Mutating a minibinder against a TIGR03086 family metal-binding protein

The target, a TIGR03086 family metal-binding protein from Actinomycetes, has this sequence: MSDTIFDLGPQTRAVARLAERVRDDQLAAATPCPDYPVRAMLGHLIGLSVAFRDAARKNLGATTDTSPNSHLPDIGPGWREQLPQVLDDLAEAWRDPAAWTGMTRAGGVDLPGRVAAAVAADELVIHGWDLARATGLPYEPDPGALEASYGFLRAAADPS

The starting design is a 70-residue minibinder: MTYEEFIEALEKLKKEDKSRKEKIEIVKELLRALKEMEEEGNDKVYDLFIELNSFNQPFIFEIIKIVLKK

Folding the sequences together gives this model.
Amino acid sequence: MSDTIFDLGPQTRAVARLAERVRDDQLAAATPCPDYPVRAMLGHLIGLSVAFRDAARKNLGATTDTSPNSHLPDIGPGWREQLPQVLDDLAEAWRDPAAWTGMTRAGGVDLPGRVAAAVAADELVIHGWDLARATGLPYEPDPGALEASYGFLRAAADPS
Amino acid sequence: MTYEEFIEALEKLKKEDKSRKEKIEIVKELLRALKEMEEEGNDKVYDLFIELNSFNQPFIFEIIKIVLKK
Repeated sequence: MSDTIFDLGPQTRAVARLAERVRDDQLAAATPCPDYPVRAMLGHLIGLSVAFRDAARKNLGATTDTSPNSHLPDIGPGWREQLPQVLDDLAEAWRDPAAWTGMTRAGGVDLPGRVAAAVAADELVIHGWDLARATGLPYEPDPGALEASYGFLRAAADPS
Repeated sequence: MTYEEFIEALEKLKKEDKSRKEKIEIVKELLRALKEMEEEGNDKVYDLFIELNSFNQPFIFEIIKIVLKK
């Protein structure tokens, strides 16, 4: 796993730019992620942004305890304003060096801060791609976030 | 493993009626294949990684636990 601190800002902005361009008539469209139409994916992005923001701040509770597998997320009527705001909050929270040290929690799992950051990057990169494929919008993930995402998943493949 | 072989394996996995545990083991095999392809200098690794990882999202916390165990 990477010991390198990186900035989530470029990737959160990439996702925000995609989401801004999603049309209302696309919200029911399927994405490459099984069982997640566009509206569920947008709801998931809001939920994970809140959860990983709170994880960065070590503000543990319901948002960091909730498994994403328990229900299909959805958006509310204010989602277009909410999503860019929680993405900005997420990026800002991970700019604090204290977020990257010690233990935190996400999805009910205790994990080091730097691992949580890599997971947040992974979620943002993949769900940006899911949205882009579902909507036909152009998308290039931030190289730093992509590298963190791949590094995290590659560690799962190591036999030892 | 070639790009085409990887995509074929992933499409087969998406369609199979397997338990979560069985699917996770196949995902780990595909991640090992990606690592080997990267070591061989394959320039499609990130594209294939994204495809596999989108499929993984229902299992993401199981994957996290595997990483933490190491």

The site is largely helical. On the target, Val119, Ile126, Trp129, Leu146, Tyr150, Phe152 and Leu153 offer nonpolar surface, with the polar Asp122, His127 and Asp130 among them and loops around Pro34, Pro68 and Gly107 alongside. The binder meets this surface mainly with its third helix, helped by its second. All structures and binding effects here come from computer prediction, with no laboratory measurement behind them. Each trial alters the best design so far, called the incumbent, and is judged against it.

Trial 1 makes F49N in the binder's third helix, where Phe49 lies against the target's Leu146, Ser149, Tyr150 and Leu153. Predicted binding is essentially unchanged, and the starting design stays. Asn49 reaches only Tyr150, while elsewhere the binder's Lys35 gains a contact with target Ala157 and its Arg32 loses a backbone hydrogen bond there. Despite its many neighbors, the ring appears dispensable.

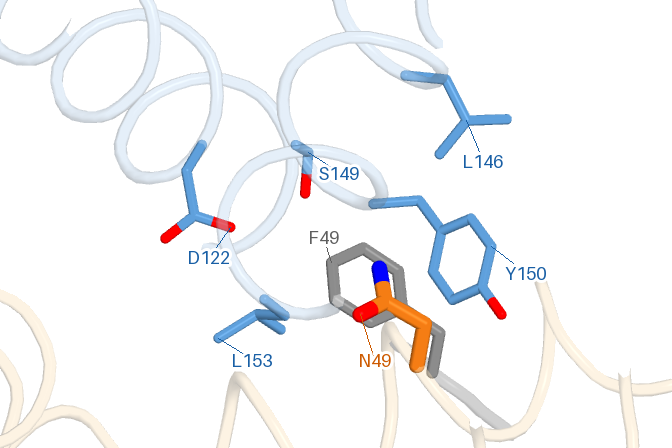
F49N near target Leu146, Ser149, Tyr150 and Leu153, with the old side chain gray, the new one orange and target residues blue. The close-ups each come from a single predicted structure, whose polar contacts are dashed; the text goes by what most predictions agree on, which may be fewer bonds.

Trial 2 tests K70L at the binder's tail. Lys70 touches target Ala155, Ala156, Asp158 and Ser160, and hydrogen bonds to the Asp158 backbone. The score shows no real difference, so the incumbent stands. Leu70 gives up those contacts and only grazes target Val109. Chain ends are often mobile, which may be why their interactions count for little.

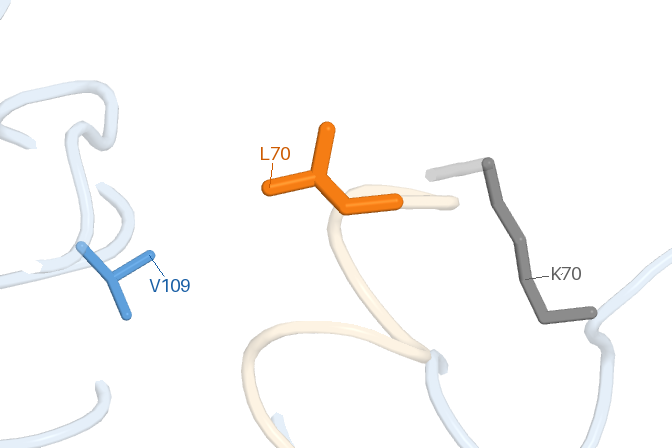
K70L near target Val109, with the old binder laid onto the new pose.

Trial 3 introduces N53I in the third helix. Asn53 hydrogen bonds to target Asp122 and rests against Ile126 and Leu153. The mutation is predicted to weaken binding and is dropped. The model cannot place this binder with confidence, so there are no new contacts to read. Isoleucine branches right next to the backbone, and that rigid bulk may fit poorly here.

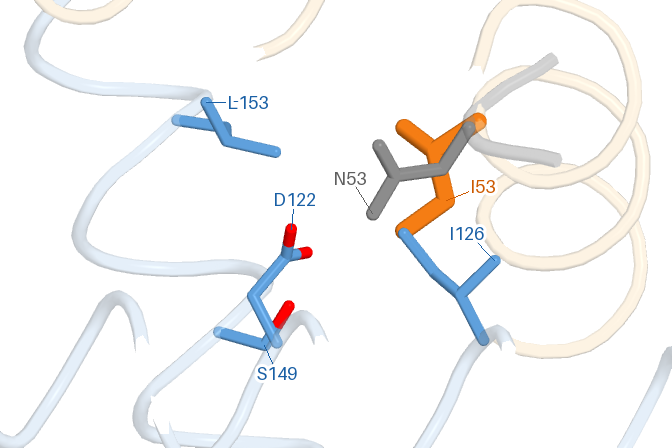
N53I beside target Asp122, Ile126, Ser149 and Leu153.

In trial 4, E62W replaces a third-helix glutamate that has no steady contact with the target. The variant is inferior by the score and is set aside. Its placement on the target is uncertain, and the contacts offer no explanation, although a large ring on an exposed face could plausibly favor competing arrangements.

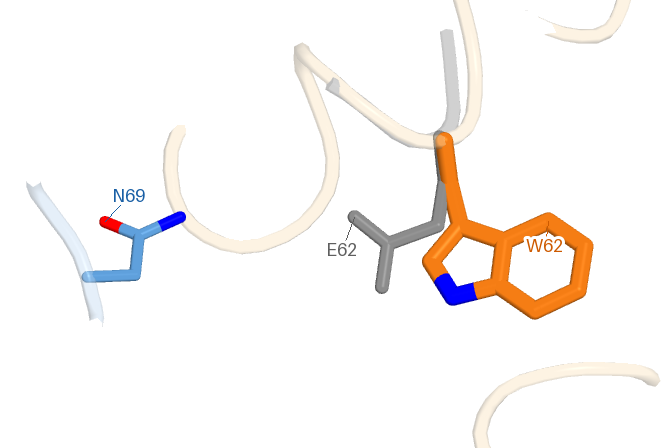
E62W with target Asn69.

Trial 5 moves to the second helix with L31K, where Leu31 touches the target's Leu153 and Ala157. The result is a predicted loss, and leucine stays. No reliable bound arrangement emerges. A charge may be unwelcome beside these nonpolar residues, or may disturb the packing of the binder's own helices.

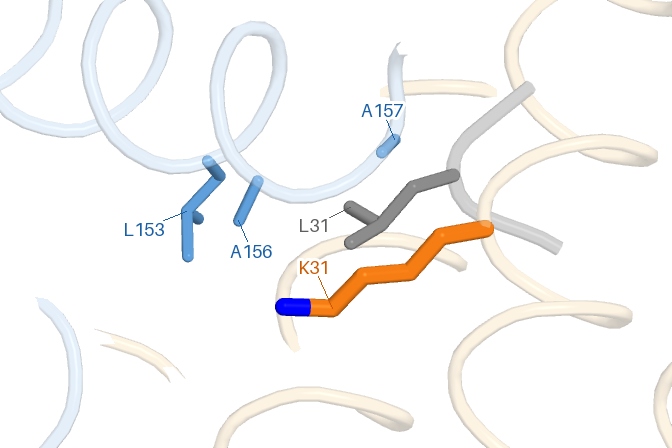
L31K near target Leu153, Ala156 and Ala157.

Trial 6 combines L34G, F61W, E62Q and K65E. In the second helix, Leu34 brushes target Tyr150. In the third, Phe61 sits against target Pro68, Ala106 and Gly107, Glu62 has no steady partner, and Lys65 skims target Val109. The set is predicted to impair binding and is discarded. The model settles on no dependable complex, and no single mutation can be blamed, though glycine is known to destabilize helices.

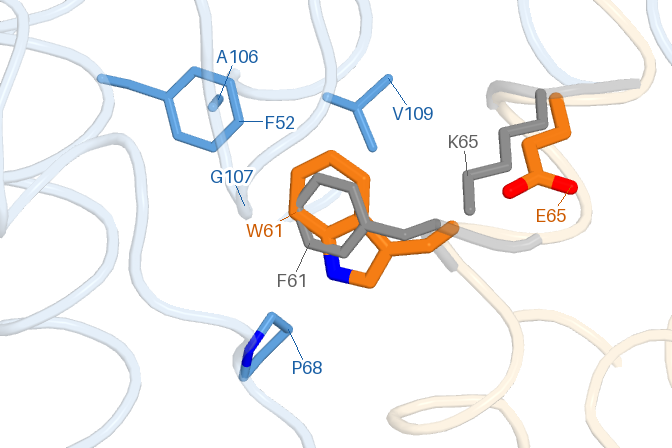
F61W and K65E near target Phe52, Pro68, Ala106, Gly107 and Val109.

Trial 7 takes F61W alone, again replacing the ring that meets target Pro68, Ala106 and Gly107. This variant is predicted to bind far more tightly and becomes the incumbent. Trp61 keeps those neighbors and adds the target's Phe52, Val109 and Val119, suggesting that the larger ring fills a nonpolar pocket that phenylalanine left partly empty. Nearby packing shifts too: the binder's Ile60 gains target Leu153, while its Leu31 and Asn53 ease away from that residue. The loss in trial 6 therefore seems to stem from the accompanying mutations, and a mixed set can hide a useful change.

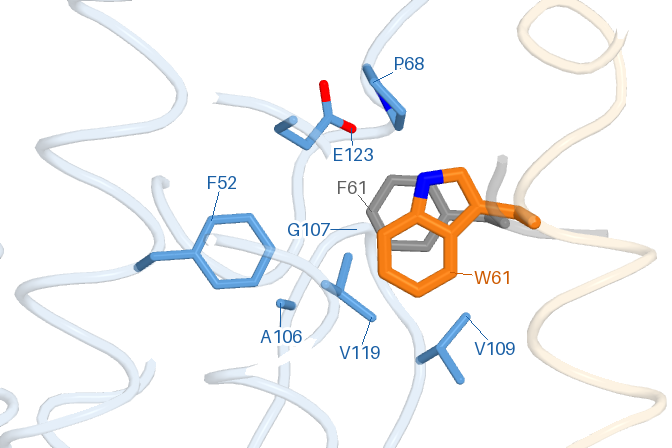
F61W among target Phe52, Pro68, Ala106, Gly107, Val109 and Val119.

Trial 8 makes L13F in the binder's first helix, where Leu13 has no steady contact with the target. It is a predicted gain, and Phe13 joins Trp61 in the incumbent. The new ring makes no steady target contact either, so the interface does not explain the result. Better packing within the binder is one possibility.

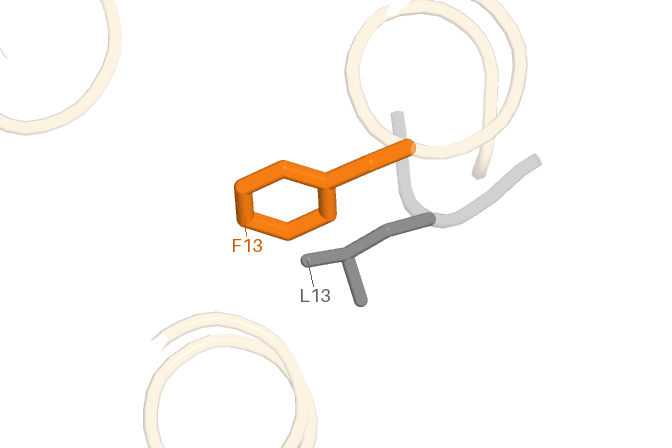
L13F, with no target residue close enough to be drawn.

Trial 9 tries I63L in the third helix, where Ile63 now only brushes target Leu153 and Ala156. The variant is predicted to bind more weakly and is not kept. Leu63 makes the same light contacts, leaving the cause unclear. Even side chains of identical size need not be interchangeable.

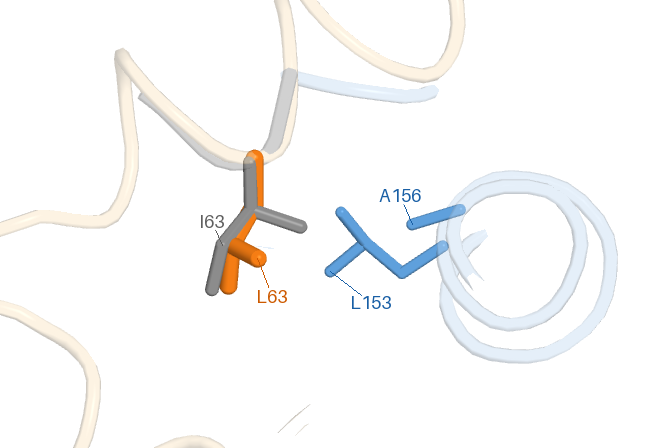
I63L beside target Leu153 and Ala156.

Trial 10 brings together E51R, F55M, I60A and L68V along the third helix. Glu51 touches target Trp129, Phe55 meets Pro34, Ile60 meets Leu153, and Leu68 meets Leu111. A large predicted loss follows, and the incumbent holds. Arg51 still touches Trp129 but brings a positive charge close to the target's Arg133. Met55 and Val68 make only glancing contacts, and Ala60 makes no steady one. Charge repulsion and thinner packing probably both contribute, but their shares cannot be separated.

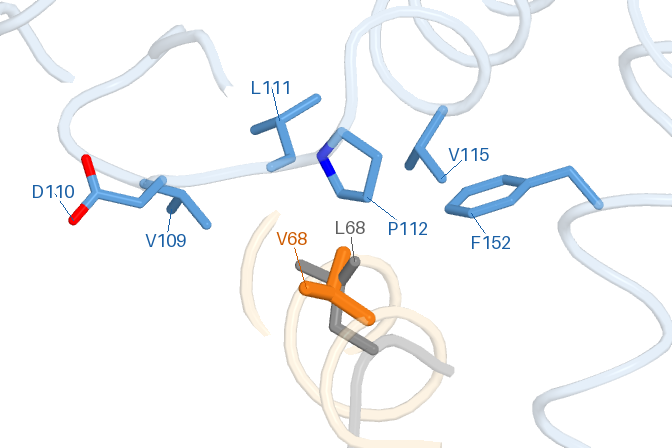
L68V near target Asp110, Leu111, Val115 and Phe152.

Trial 11 is Q57V, in the middle of the third helix. Gln57 lies against target Cys33, Ile126 and His127 and hydrogen bonds to His127. The mutation is predicted to weaken binding greatly, so glutamine stays. Val57 still touches Cys33 and His127 but loses the hydrogen bond and Ile126, and the binder's Pro58 parts from target Pro34. This partly polar spot seems to need the reach and flexible amide of glutamine.

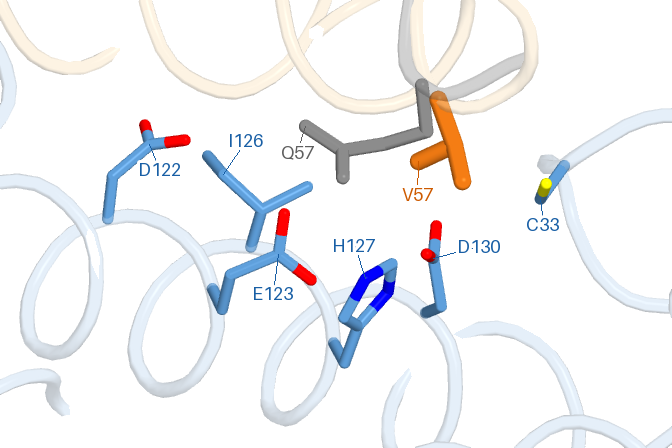
Q57V among target Cys33, Asp122, Ile126 and His127.

Trial 12 groups L31F, L34G, E38Q and F55Y. Leu31 at this stage skims the target around Leu153 and Ala157, Leu34 and Glu38 touch target Tyr150, with Glu38 also hydrogen bonding to it, and Phe55 rests on target Pro34. The variant is far inferior by the score and is rejected. It has no trustworthy placement on the target. L34G is shared with trial 6, which casts suspicion on a glycine in the second helix without isolating it.

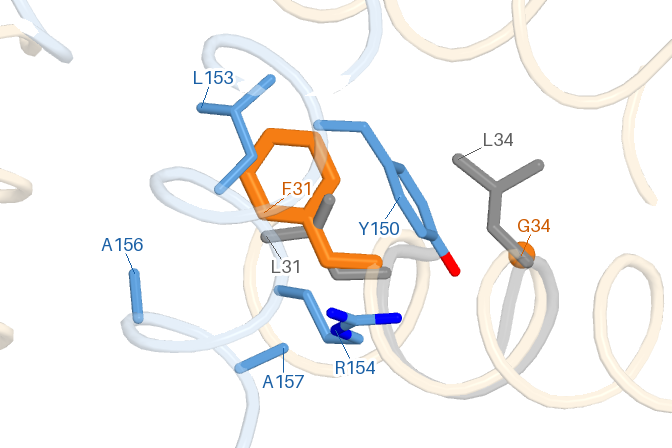
L31F and L34G near target Tyr150, Leu153, Arg154, Ala156 and Ala157.

Trial 13 examines I64Y, at a third-helix position that contacts target Val119 and Phe152. Predicted binding stays about level, and isoleucine is retained. Tyr64 keeps both neighbors, adds the target's Asp122 and Leu153, and hydrogen bonds to Asp122 and Glu123, while the binder's Ile60 loses Leu153. The cost of stripping water from those acidic groups may cancel the benefit of the new bonds.

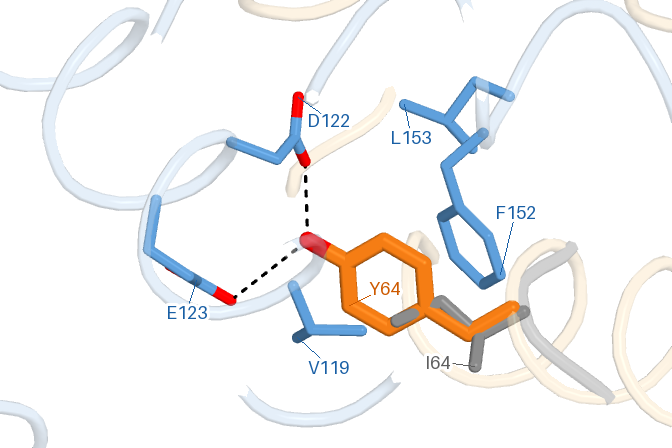
I64Y among target Val119, Asp122, Glu123, Phe152 and Leu153.

Trial 14 applies V45I, E51L, Q57H and V67I. Val45 touches target Tyr150, Glu51 touches Trp129, Gln57 sits by Cys33, Ile126 and His127, and Val67 meets Phe152, Ala155 and Ala156. Together they are predicted to impair binding severely, and none is carried forward. Ile45, Leu51 and Ile67 preserve the old contacts, with Ile67 adding target Leu153. His57 keeps a hydrogen bond to His127 and reaches target His44, but loses Ile126, as valine did. That echo hints that the fit of Gln57 matters beyond one hydrogen bond, although the other mutations could be responsible.

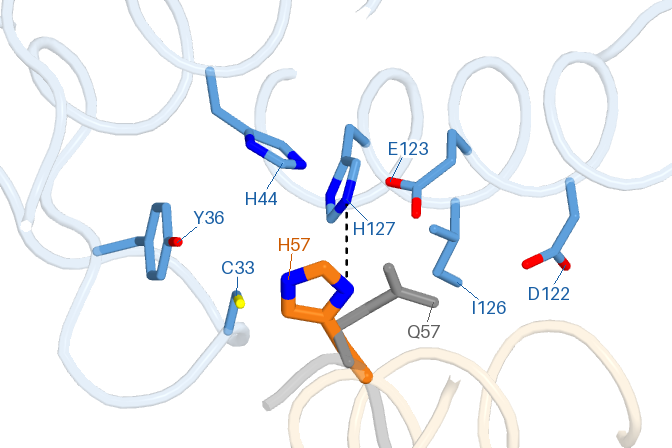
Q57H among target Cys33, His44, Ile126 and His127.

Trial 15 combines K28I, N53M, P58E and I64V. Lys28, in the second helix, grazes target Ala156 and Ala157. Asn53 bonds to target Asp122 and touches Ile126, Pro58 rests on Pro34, and Ile64 meets Val119 and Phe152. The combination is predicted to strengthen binding and becomes the incumbent. Ile28 settles against both alanines, Met53 keeps Ile126 without the hydrogen bond, Glu58 lightly touches target Asn69, and Val64 keeps the old neighbors. Nonpolar packing at position 28 and removal of a proline from a helix could each help, but neither is isolated. Unbranched methionine is accepted where isoleucine was not, albeit in a different background, which points to shape at position 53. The binder's Gln57 also loses its hydrogen bond to target His127, so that bond appears not to be essential.

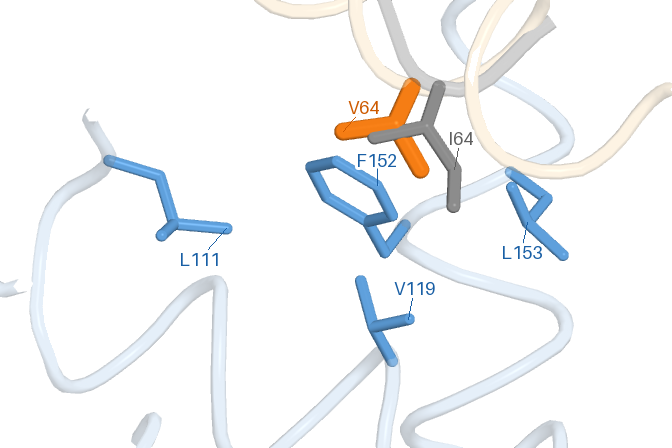
I64V near target Leu111, Val119, Phe152 and Leu153.

Trial 16 makes F49M, replacing the ring that still contacts target Leu146, Ser149, Tyr150 and Leu153. The score hardly moves, and the incumbent is kept. Met49 retains all but Leu146. Elsewhere the binder's Met53, Ile60 and Leu68 gain packing, while its Ile28 and Arg32 lose hold of target Ala157. As with asparagine, the position appears forgiving.

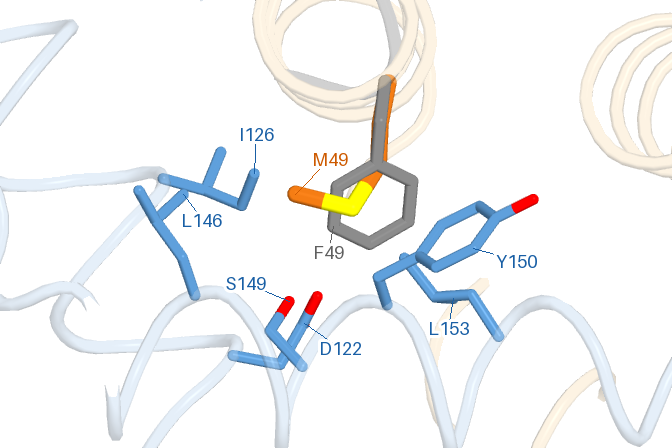
F49M near target Leu146, Ser149, Tyr150 and Leu153.

The best design overall comes from trial 15. It carries L13F, K28I, N53M, P58E, F61W and I64V, has a confidently modelled interface, and is predicted to bind far more tightly than the starting design. Its sequence is: MTYEEFIEALEKFKKEDKSRKEKIEIVIELLRALKEMEEEGNDKVYDLFIELMSFNQEFIWEIVKIVLKK

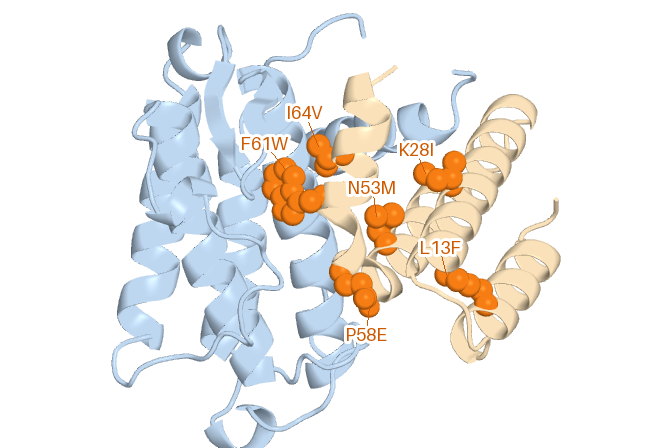
The whole final complex, with the target pale blue, the binder pale orange and side chains that differ from the start as orange spheres.

For this target, the predictions favor a long helix anchored by tryptophan at binder position 61, in the pocket lined by target Phe52, Pro68, Ala106, Gly107, Val109, Leu111 and Val119. They also favor glutamine at 57, which in the best design lies against target Ile126 and His127 and hydrogen bonds to Asp122. Nonpolar binder residues extend the interface, with Ile50 and Met53 on target Ile126, Ile60 on Leu153, Val64 and Val67 on Phe152, and Ile28 on Ala156 and Ala157. The binder's Ser54 and Glu38 add hydrogen bonds to target Asp130 and Tyr150, though their individual value is untested. Away from the site, phenylalanine is preferred to leucine at 13, while positions 49, 64 and 70 tolerate quite different side chains.

The predictions disfavor valine at 57, isoleucine at 53, lysine at 31, tryptophan at 62 and leucine at 63. On the weaker evidence of grouped mutations, they also caution against glycine at 34, histidine at 57, a positive charge at 51 near target Arg133, and shrinking the nonpolar side chains at 60 and 68.